# Designing a minibinder for an IrrE N-terminal-like domain

The target is a bacterial IrrE N-terminal-like domain-containing protein.

Target sequence: MRETLRALLAHAAGLGVSVHVAHVAPPDRGFYDHEHRRVVYDFDLPPIERDCVLAHELGHAFHGHVGRGNQAAEDEANAYAAALLVDPARYARLEQIGLNPDEIAEELGVSEKLLCVFVETQVTRIRGAAYSTSRMGQGQFRHAAWWAV

Starting binder: SNIVEVDPNELYQDEDEAIGQAIVKAKERVKVTLKVGFDLKGAEVTVYDSKDEPIGDIKVEVKDDKTVTVTIKIPPDIKIGQEVAFIIEVKKQ

The predicted pose of the binder on its target:
Amino acid sequence: MRETLRALLAHAAGLGVSVHVAHVAPPDRGFYDHEHRRVVYDFDLPPIERDCVLAHELGHAFHGHVGRGNQAAEDEANAYAAALLVDPARYARLEQIGLNPDEIAEELGVSEKLLCVFVETQVTRIRGAAYSTSRMGQGQFRHAAWWAV
Amino acid sequence: SNIVEVDPNELYQDEDEAIGQAIVKAKERVKVTLKVGFDLKGAEVTVYDSKDEPIGDIKVEVKDDKTVTVTIKIPPDIKIGQEVAFIIEVKKQ
Repeated sequence: MRETLRALLAHAAGLGVSVHVAHVAPPDRGFYDHEHRRVVYDFDLPPIERDCVLAHELGHAFHGHVGRGNQAAEDEANAYAAALLVDPARYARLEQIGLNPDEIAEELGVSEKLLCVFVETQVTRIRGAAYSTSRMGQGQFRHAAWWAV
Repeated sequence: SNIVEVDPNELYQDEDEAIGQAIVKAKERVKVTLKVGFDLKGAEVTVYDSKDEPIGDIKVEVKDDKTVTVTIKIPPDIKIGQEVAFIIEVKKQ
């Protein structure tokens, strides 16, 4: 949804990160440039994939990651994106009415991969006091504010 | 003057909608100009802050059928020189 893109752009602004659209060749489809505090995503991404890529790169921005090829950094960015995009209350309601993971991911507007990350990290989703209301849990991402305490 | 002009990052465009982001060091007013791919006649312009809240104190000037300039008055609690960001959304009605 374009409402999700708008909210992600506001979130980026709260992190002090500029967002840009350009051609970004596969397999990356997006990147975070820490030197310039900017995120770039590929102009040709379908909406759900765009939102997931953007949220993932904002995870790199939040954590201050530099460089590529670091699996721990990728895991942190994925956990950040899942926490940002997936509302636990919405997830719980969809699961309760009997939707399978594919249907839940579609309804939430996230990739199945990111939904799996959300499920895997739910018990361990508290990552210290790394997330704050001023940086994460505002607008449609209010559910993420619980992590700031 | 007390106005800063900024080129937006143009982030989304289709036949009905455009979204841009402007990040700038604050003055009293920020002026942003967007080019869109649709006729601006009757279009609605909304500006959102970094909390995803709409900003009401804006002036919209349509420069031609596909170019719009938005002037945003910065709230007085924002310090001059502080980095601020806005999301500008233009919707065809």

All structures and binding effects here are computed; none are measured.

## Binder strands facing target Ala13 and Val19

Problem: Binder Ala85 rests against target Ala13. Does Ala85Val weaken or strengthen predicted binding?

Solution: It weakens it greatly, and no reliable binding pose emerges. Branched valine probably needs more room than the target helix leaves.

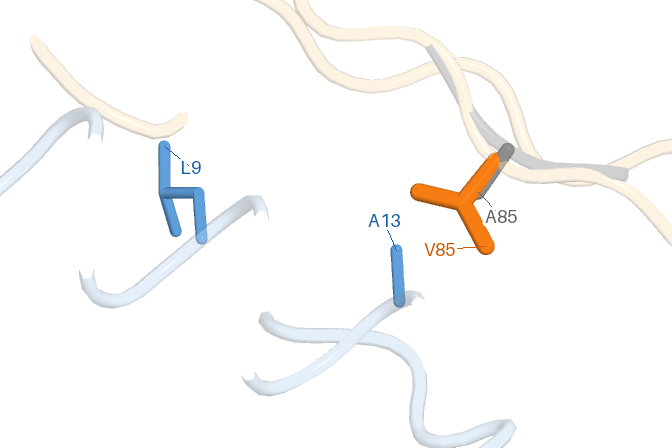
Ala85Val near target Leu9 and Ala13, with the old side chain gray, the new orange and target residues blue. The close-ups each come from a single predicted structure, whose polar contacts are dashed; the text counts only contacts that most of the models share.

Problem: Binder Ala22 makes no lasting target contact. Is Ala22Val predicted to bind better?

Solution: Yes, and it becomes the current lead. Val22 also lacks contacts, but binder Gln21 gains a hydrogen bond to target Val17's backbone and packing against Ser18, while binder Asn9 loses its bond to target Val19. Valine favors strands and may steady its neighbor.

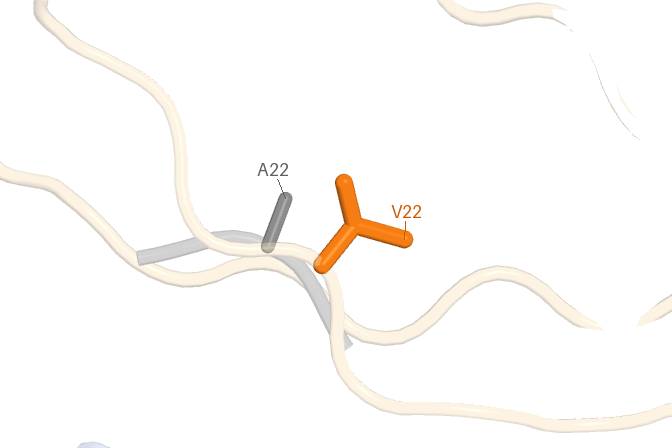
Ala22Val, with no target residue close enough to draw.

Problem: Binder Ile19 contacts target Arg6 and Leu9, Gln21 bonds to the target backbone, and Asp52 salt-bridges target Arg6. How do Ile19His, Gln21Trp and Asp52Thr affect modelled recognition?

Solution: Recognition suffers badly, leaving no credible pose. Tryptophan's bulk or histidine's polarity may be responsible, but neither is tested alone.

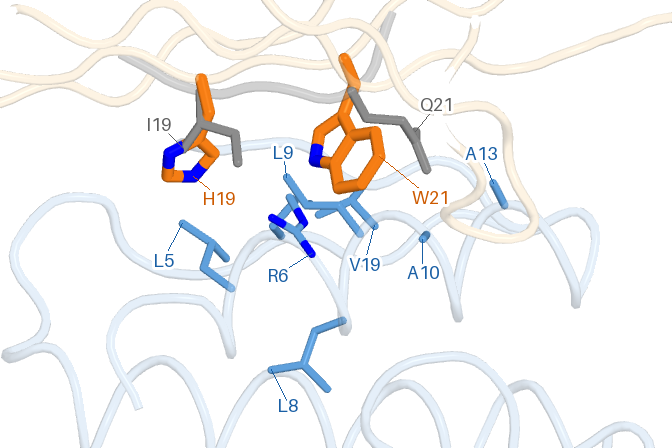
Gln21Trp and Ile19His near target Arg6, Leu9, Ala13 and Val19.

Problem: Binder Gly20 grazes target Leu9, and Gln21 bonds to the backbone of target Leu9, Val17 and Val19. What should Gly20Phe with Gln21Asn do to binding?

Solution: Probably weaken it severely; the pose becomes uncertain. Asparagine may be too short, or phenylalanine may disturb the strand.

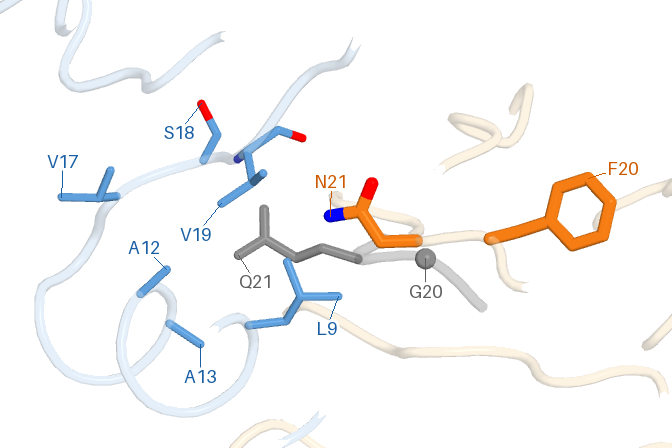
Gln21Asn and Gly20Phe near target Leu9, Val17 and Val19.

Problem: Binder Ser1 has no stable target contact, while Gln21 holds the target backbone. Would Ser1Gln with Gln21Glu help or hurt?

Solution: They are predicted to hurt greatly, with no dependable pose. Glutamate is the likelier cause, since backbone carbonyls offer its negative charge no partner.

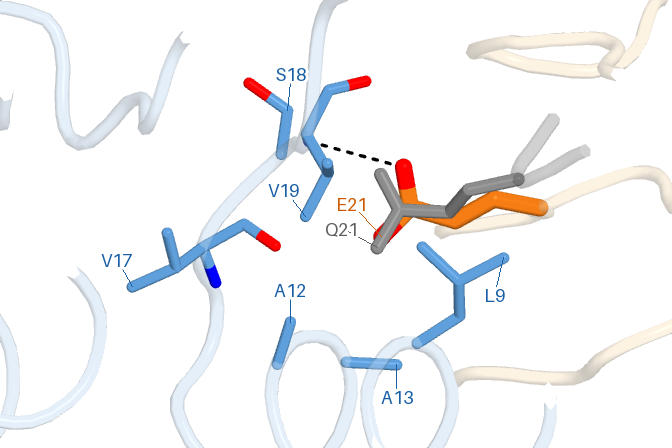
Gln21Glu near target Leu9, Val17 and Val19.

Problem: In the current lead, binder Leu11 lacks steady contacts and Ala85 meets target Ala13. Does Leu11Ala with Ala85Gly enhance predicted affinity?

Solution: Yes, greatly, and both mutations carry forward. Ala11 packs against target Leu9 and makes a backbone hydrogen bond to Tyr41. Gly85 only brushes target Ala13, while binder Ile23 gains target Ala13, Gly16 and Val17. Smaller residues plausibly let the sheet settle closer, though their shares are unknown.

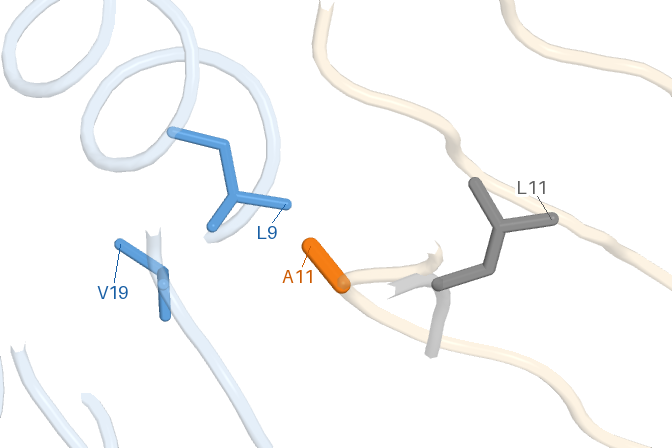
Leu11Ala near target Leu9 and Val19.

## Around target Leu9 and Arg6

Problem: Binder Ala11 contacts target Leu9 and Tyr41, and Tyr48 packs against and hydrogen-bonds to target Arg6. Does Ala11Phe with Tyr48Ser weaken or strengthen modelled binding?

Solution: It weakens it sharply. Phe11 merely skims target Val21, and Ser48 hardly reaches Arg6. Crowding at one position, lost coverage at the other, or both could explain this.

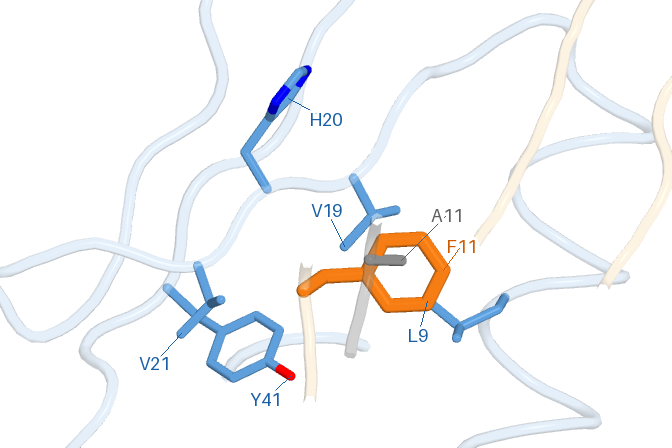
Ala11Phe near target Leu9, Val19, Val21 and Tyr41.

Problem: Binder Ala11 meets target Leu9 and Tyr41, Asp52 pairs with target Arg6, and Phe86 grazes target Ala13. Do Ala11Val, Asp52Asn and Phe86Met make a better predicted binder?

Solution: No, it is on par, so the current lead stays. Val11 only brushes target Val21, Asn52 hydrogen-bonds to Arg6, and Met86 still grazes Ala13. New hydrogen bonds from binder Asn9 and Glu10 to target Val21 and His20, respectively, may offset the losses.

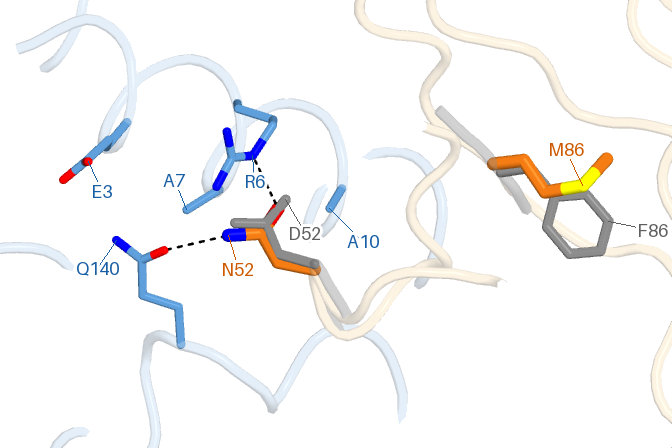
Asp52Asn and Phe86Met, with target Arg6, Ala7 and Ala10.

Problem: Binder Glu10 and Glu83 lightly touch target Val19 and Gly16, respectively. How do Glu10Arg and Glu83Asp affect computed recognition?

Solution: It looks essentially the same, and neither is kept. Arg10 skims target Val19 and Val21, Asp83 loses contact, and binder Gln21 gains target Ala13. Such marginal positions probably had little to lose.

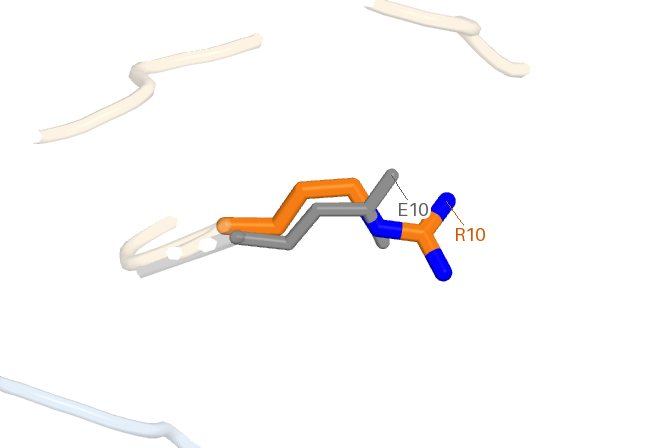
Glu10Arg, with no target residue within drawing range.

Problem: Binder Asp14 and Asp52 salt-bridge target Arg2 and Arg6, respectively. What would you expect from Asp14Glu with Asp52Tyr?

Solution: Probably nothing; the current lead stands. Glu14 loses contact, and Tyr52 lies against target Glu3, Arg6 and Ala7. Arg6 trades binder Tyr48 for a salt bridge with Glu17 and packing with Glu89, suggesting that this flexible arginine accepts different partners.

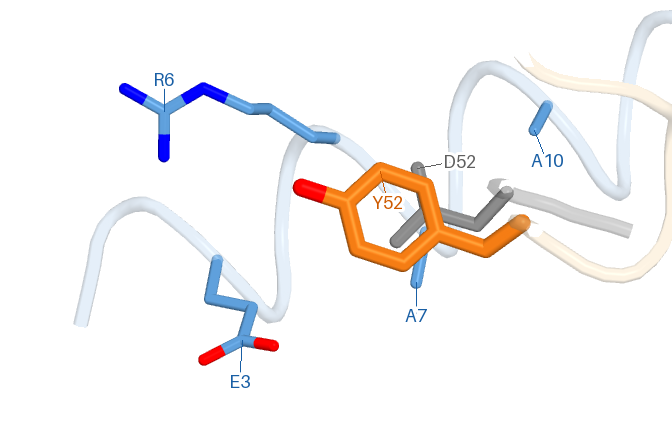
Asp52Tyr near target Glu3, Arg6, Ala7 and Ala10.

Problem: Binder Ile87 sits against target Leu9 and Ala10. Would Ile87Tyr help or hurt the modelled interaction?

Solution: It hurts considerably. Tyr87 keeps both contacts and adds target Arg6, but binder Tyr12 stops packing against target Arg2. The larger ring may wedge the surfaces out of alignment.

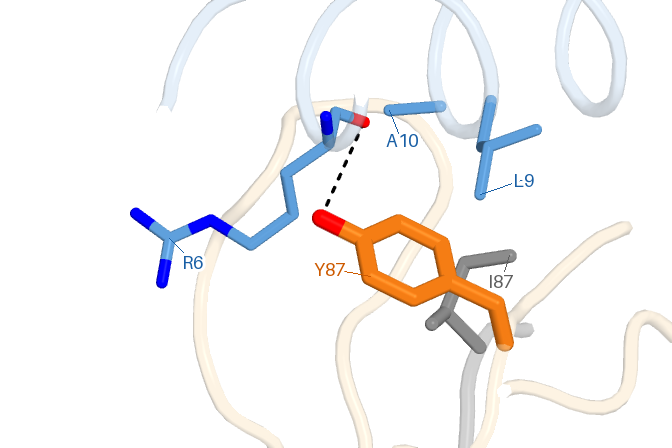
Ile87Tyr near target Arg6, Leu9 and Ala10.

## The rim of the site and target Arg2

Problem: Binder Glu10 and Glu83 graze target Val19 and Gly16, and Val32 has no lasting target contact. Do Glu10Lys, Val32Ala and Glu83Arg enhance predicted affinity?

Solution: Yes, and all three join the current lead. Lys10 and Ala32 make no steady contacts. Arg83 packs against target Gly16, but approaches the similarly charged target Arg37. The contacts do not clearly explain the gain.

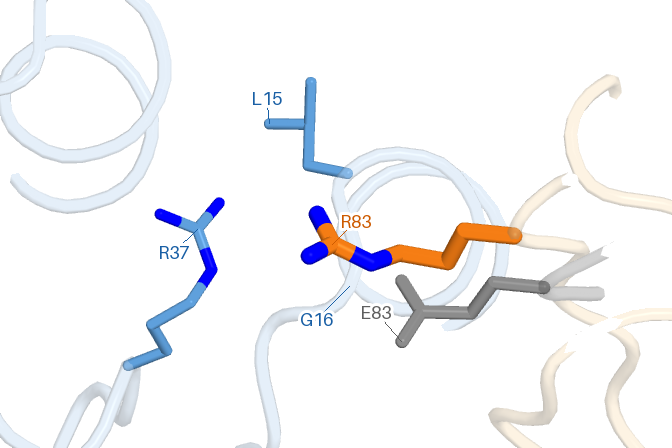
Glu83Arg near target Leu15, Gly16 and Arg37.

Problem: Binder Tyr12 covers target Arg2 and Leu5 and hydrogen-bonds to Arg2, while Glu89 salt-bridges target Arg6. Does Tyr12Asp with Glu89Asp weaken or strengthen predicted binding?

Solution: It weakens it drastically, and no trustworthy pose remains. Aspartate probably cannot replace the ring's packing, though shortening Glu89 may also matter.

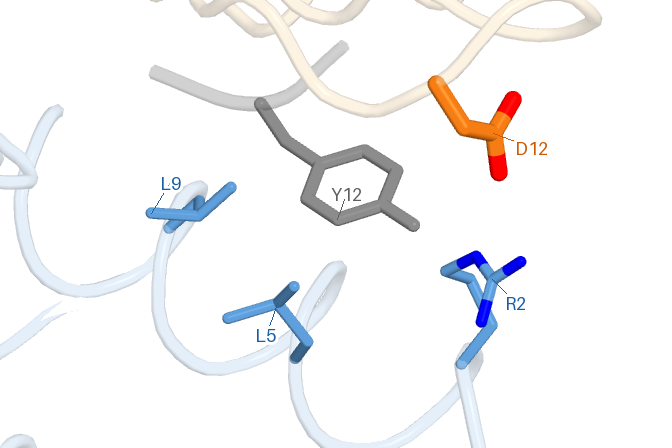
Tyr12Asp near target Arg2, Leu5 and Leu9.

Problem: Binder Asp52 pairs with target Arg6 and contacts Ala7. Is Asp52Gly a better binder in the model?

Solution: No, they are on par, and Asp52 stays. Gly52 just brushes target Ala10. This loop's salt bridge seems dispensable, perhaps because Arg6 has other partners.

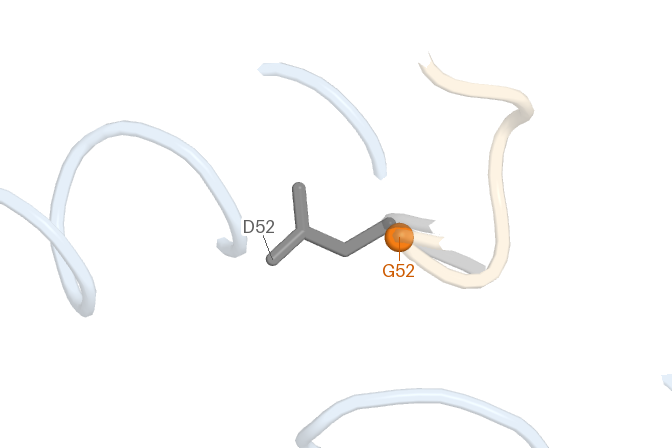
Asp52Gly, with no target residue near enough to show.

Problem: Binder Glu17 salt-bridges target Arg2, and Ile19 contacts target Arg6 and Leu9. How do Glu17Val and Ile19Val affect predicted recognition?

Solution: It is essentially unchanged, so neither is kept. Both valines and binder Tyr12 reach target Met1, and Val19 retains Leu9. New hydrophobic packing may compensate for the lost arginine contacts.

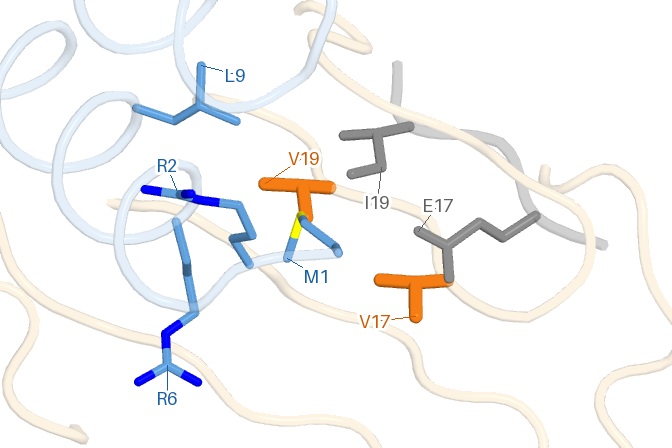
Ile19Val and Glu17Val near target Met1, Arg2, Arg6 and Leu9.

## The target strand at Ser18 and Val19

Problem: Binder Asn9 and Gln21 both contact target Ser18 and bond to target Val19's backbone. What should Asn9Thr with Gln21Lys do to binding?

Solution: Probably weaken it greatly; no convincing pose appears. Lysine's charge may be costly to bury, and threonine may miss asparagine's hydrogen bond.

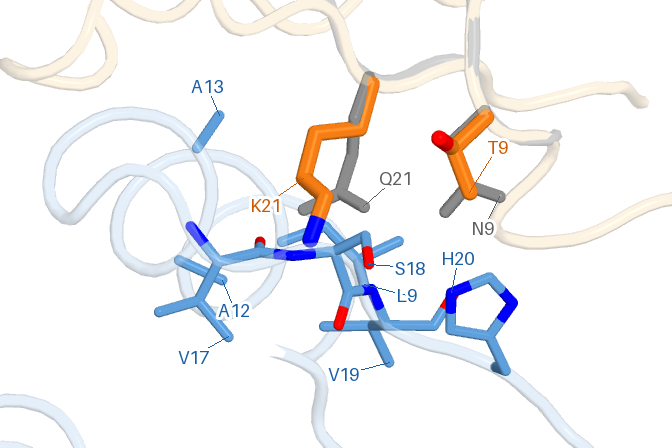
Gln21Lys and Asn9Thr near target Leu9, Ser18, Val19 and His20.

Problem: Binder Glu17 pairs with target Arg2, and Gln21 bonds to the backbone of target Leu9, Val17 and Val19. Would Glu17Gln with Gln21Met help or hurt?

Solution: Neither, by the prediction, so the current lead stands. Gln17 loses contact, while Met21 packs against target Leu9, Ala13, Ser18 and Val19. Binder Lys10 and Ala11 gain backbone hydrogen bonds to target Val21 and Tyr41, though Ile19, Ile23 and Ile87 each shed a contact. A slender, neutral side chain can apparently substitute packing for glutamine's bonds.

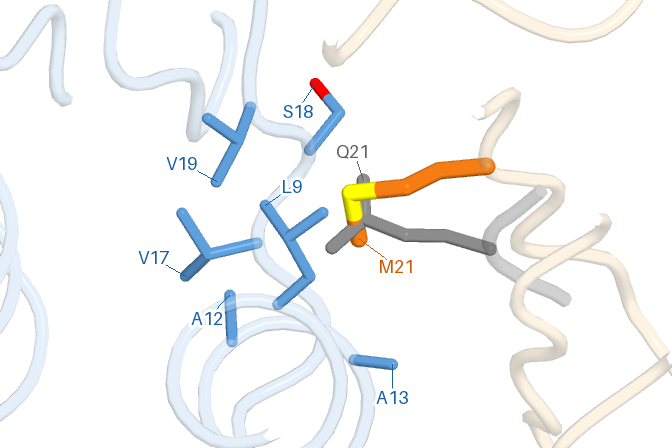
Gln21Met near target Leu9, Ala13, Ser18 and Val19.

## The whole interface

The best design combines Glu10Lys, Leu11Ala, Ala22Val, Val32Ala, Glu83Arg and Ala85Gly. It is predicted to bind far better than the starting binder, with a confidently modelled interface.

Final binder: SNIVEVDPNKAYQDEDEAIGQVIVKAKERVKATLKVGFDLKGAEVTVYDSKDEPIGDIKVEVKDDKTVTVTIKIPPDIKIGQRVGFIIEVKKQ

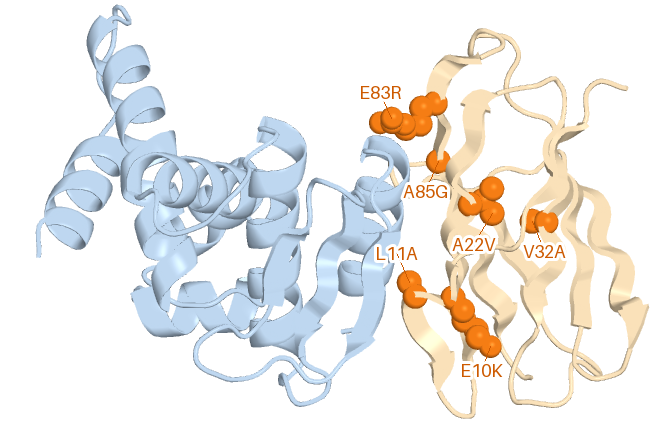
The final complex, target pale blue and binder pale orange, with side chains that differ from the start as orange spheres.

The predictions favor a binder sheet lying close against the target's first helix and adjoining strand. Binder Ile19, Ile23 and Ile87 supply aliphatic packing across target Leu9, Ala10, Ala13 and Val17, with small residues at binder positions 11 and 85 and valine at 22. Binder Asn9 and Gln21 hold the target backbone. Position 21 appears to need an unbranched, neutral chain with the reach of glutamine or methionine.

Binder Tyr12 and Tyr48 cover target Arg2 and Arg6, while the salt bridges from binder positions 14, 17 and 52 appear replaceable. The predictions argue most directly against valine at 85 and tyrosine at 87. Less certainly, because other mutations came with them, they disfavor phenylalanine at 11, loss of the ring at 12, and charged, short or bulky residues at 21.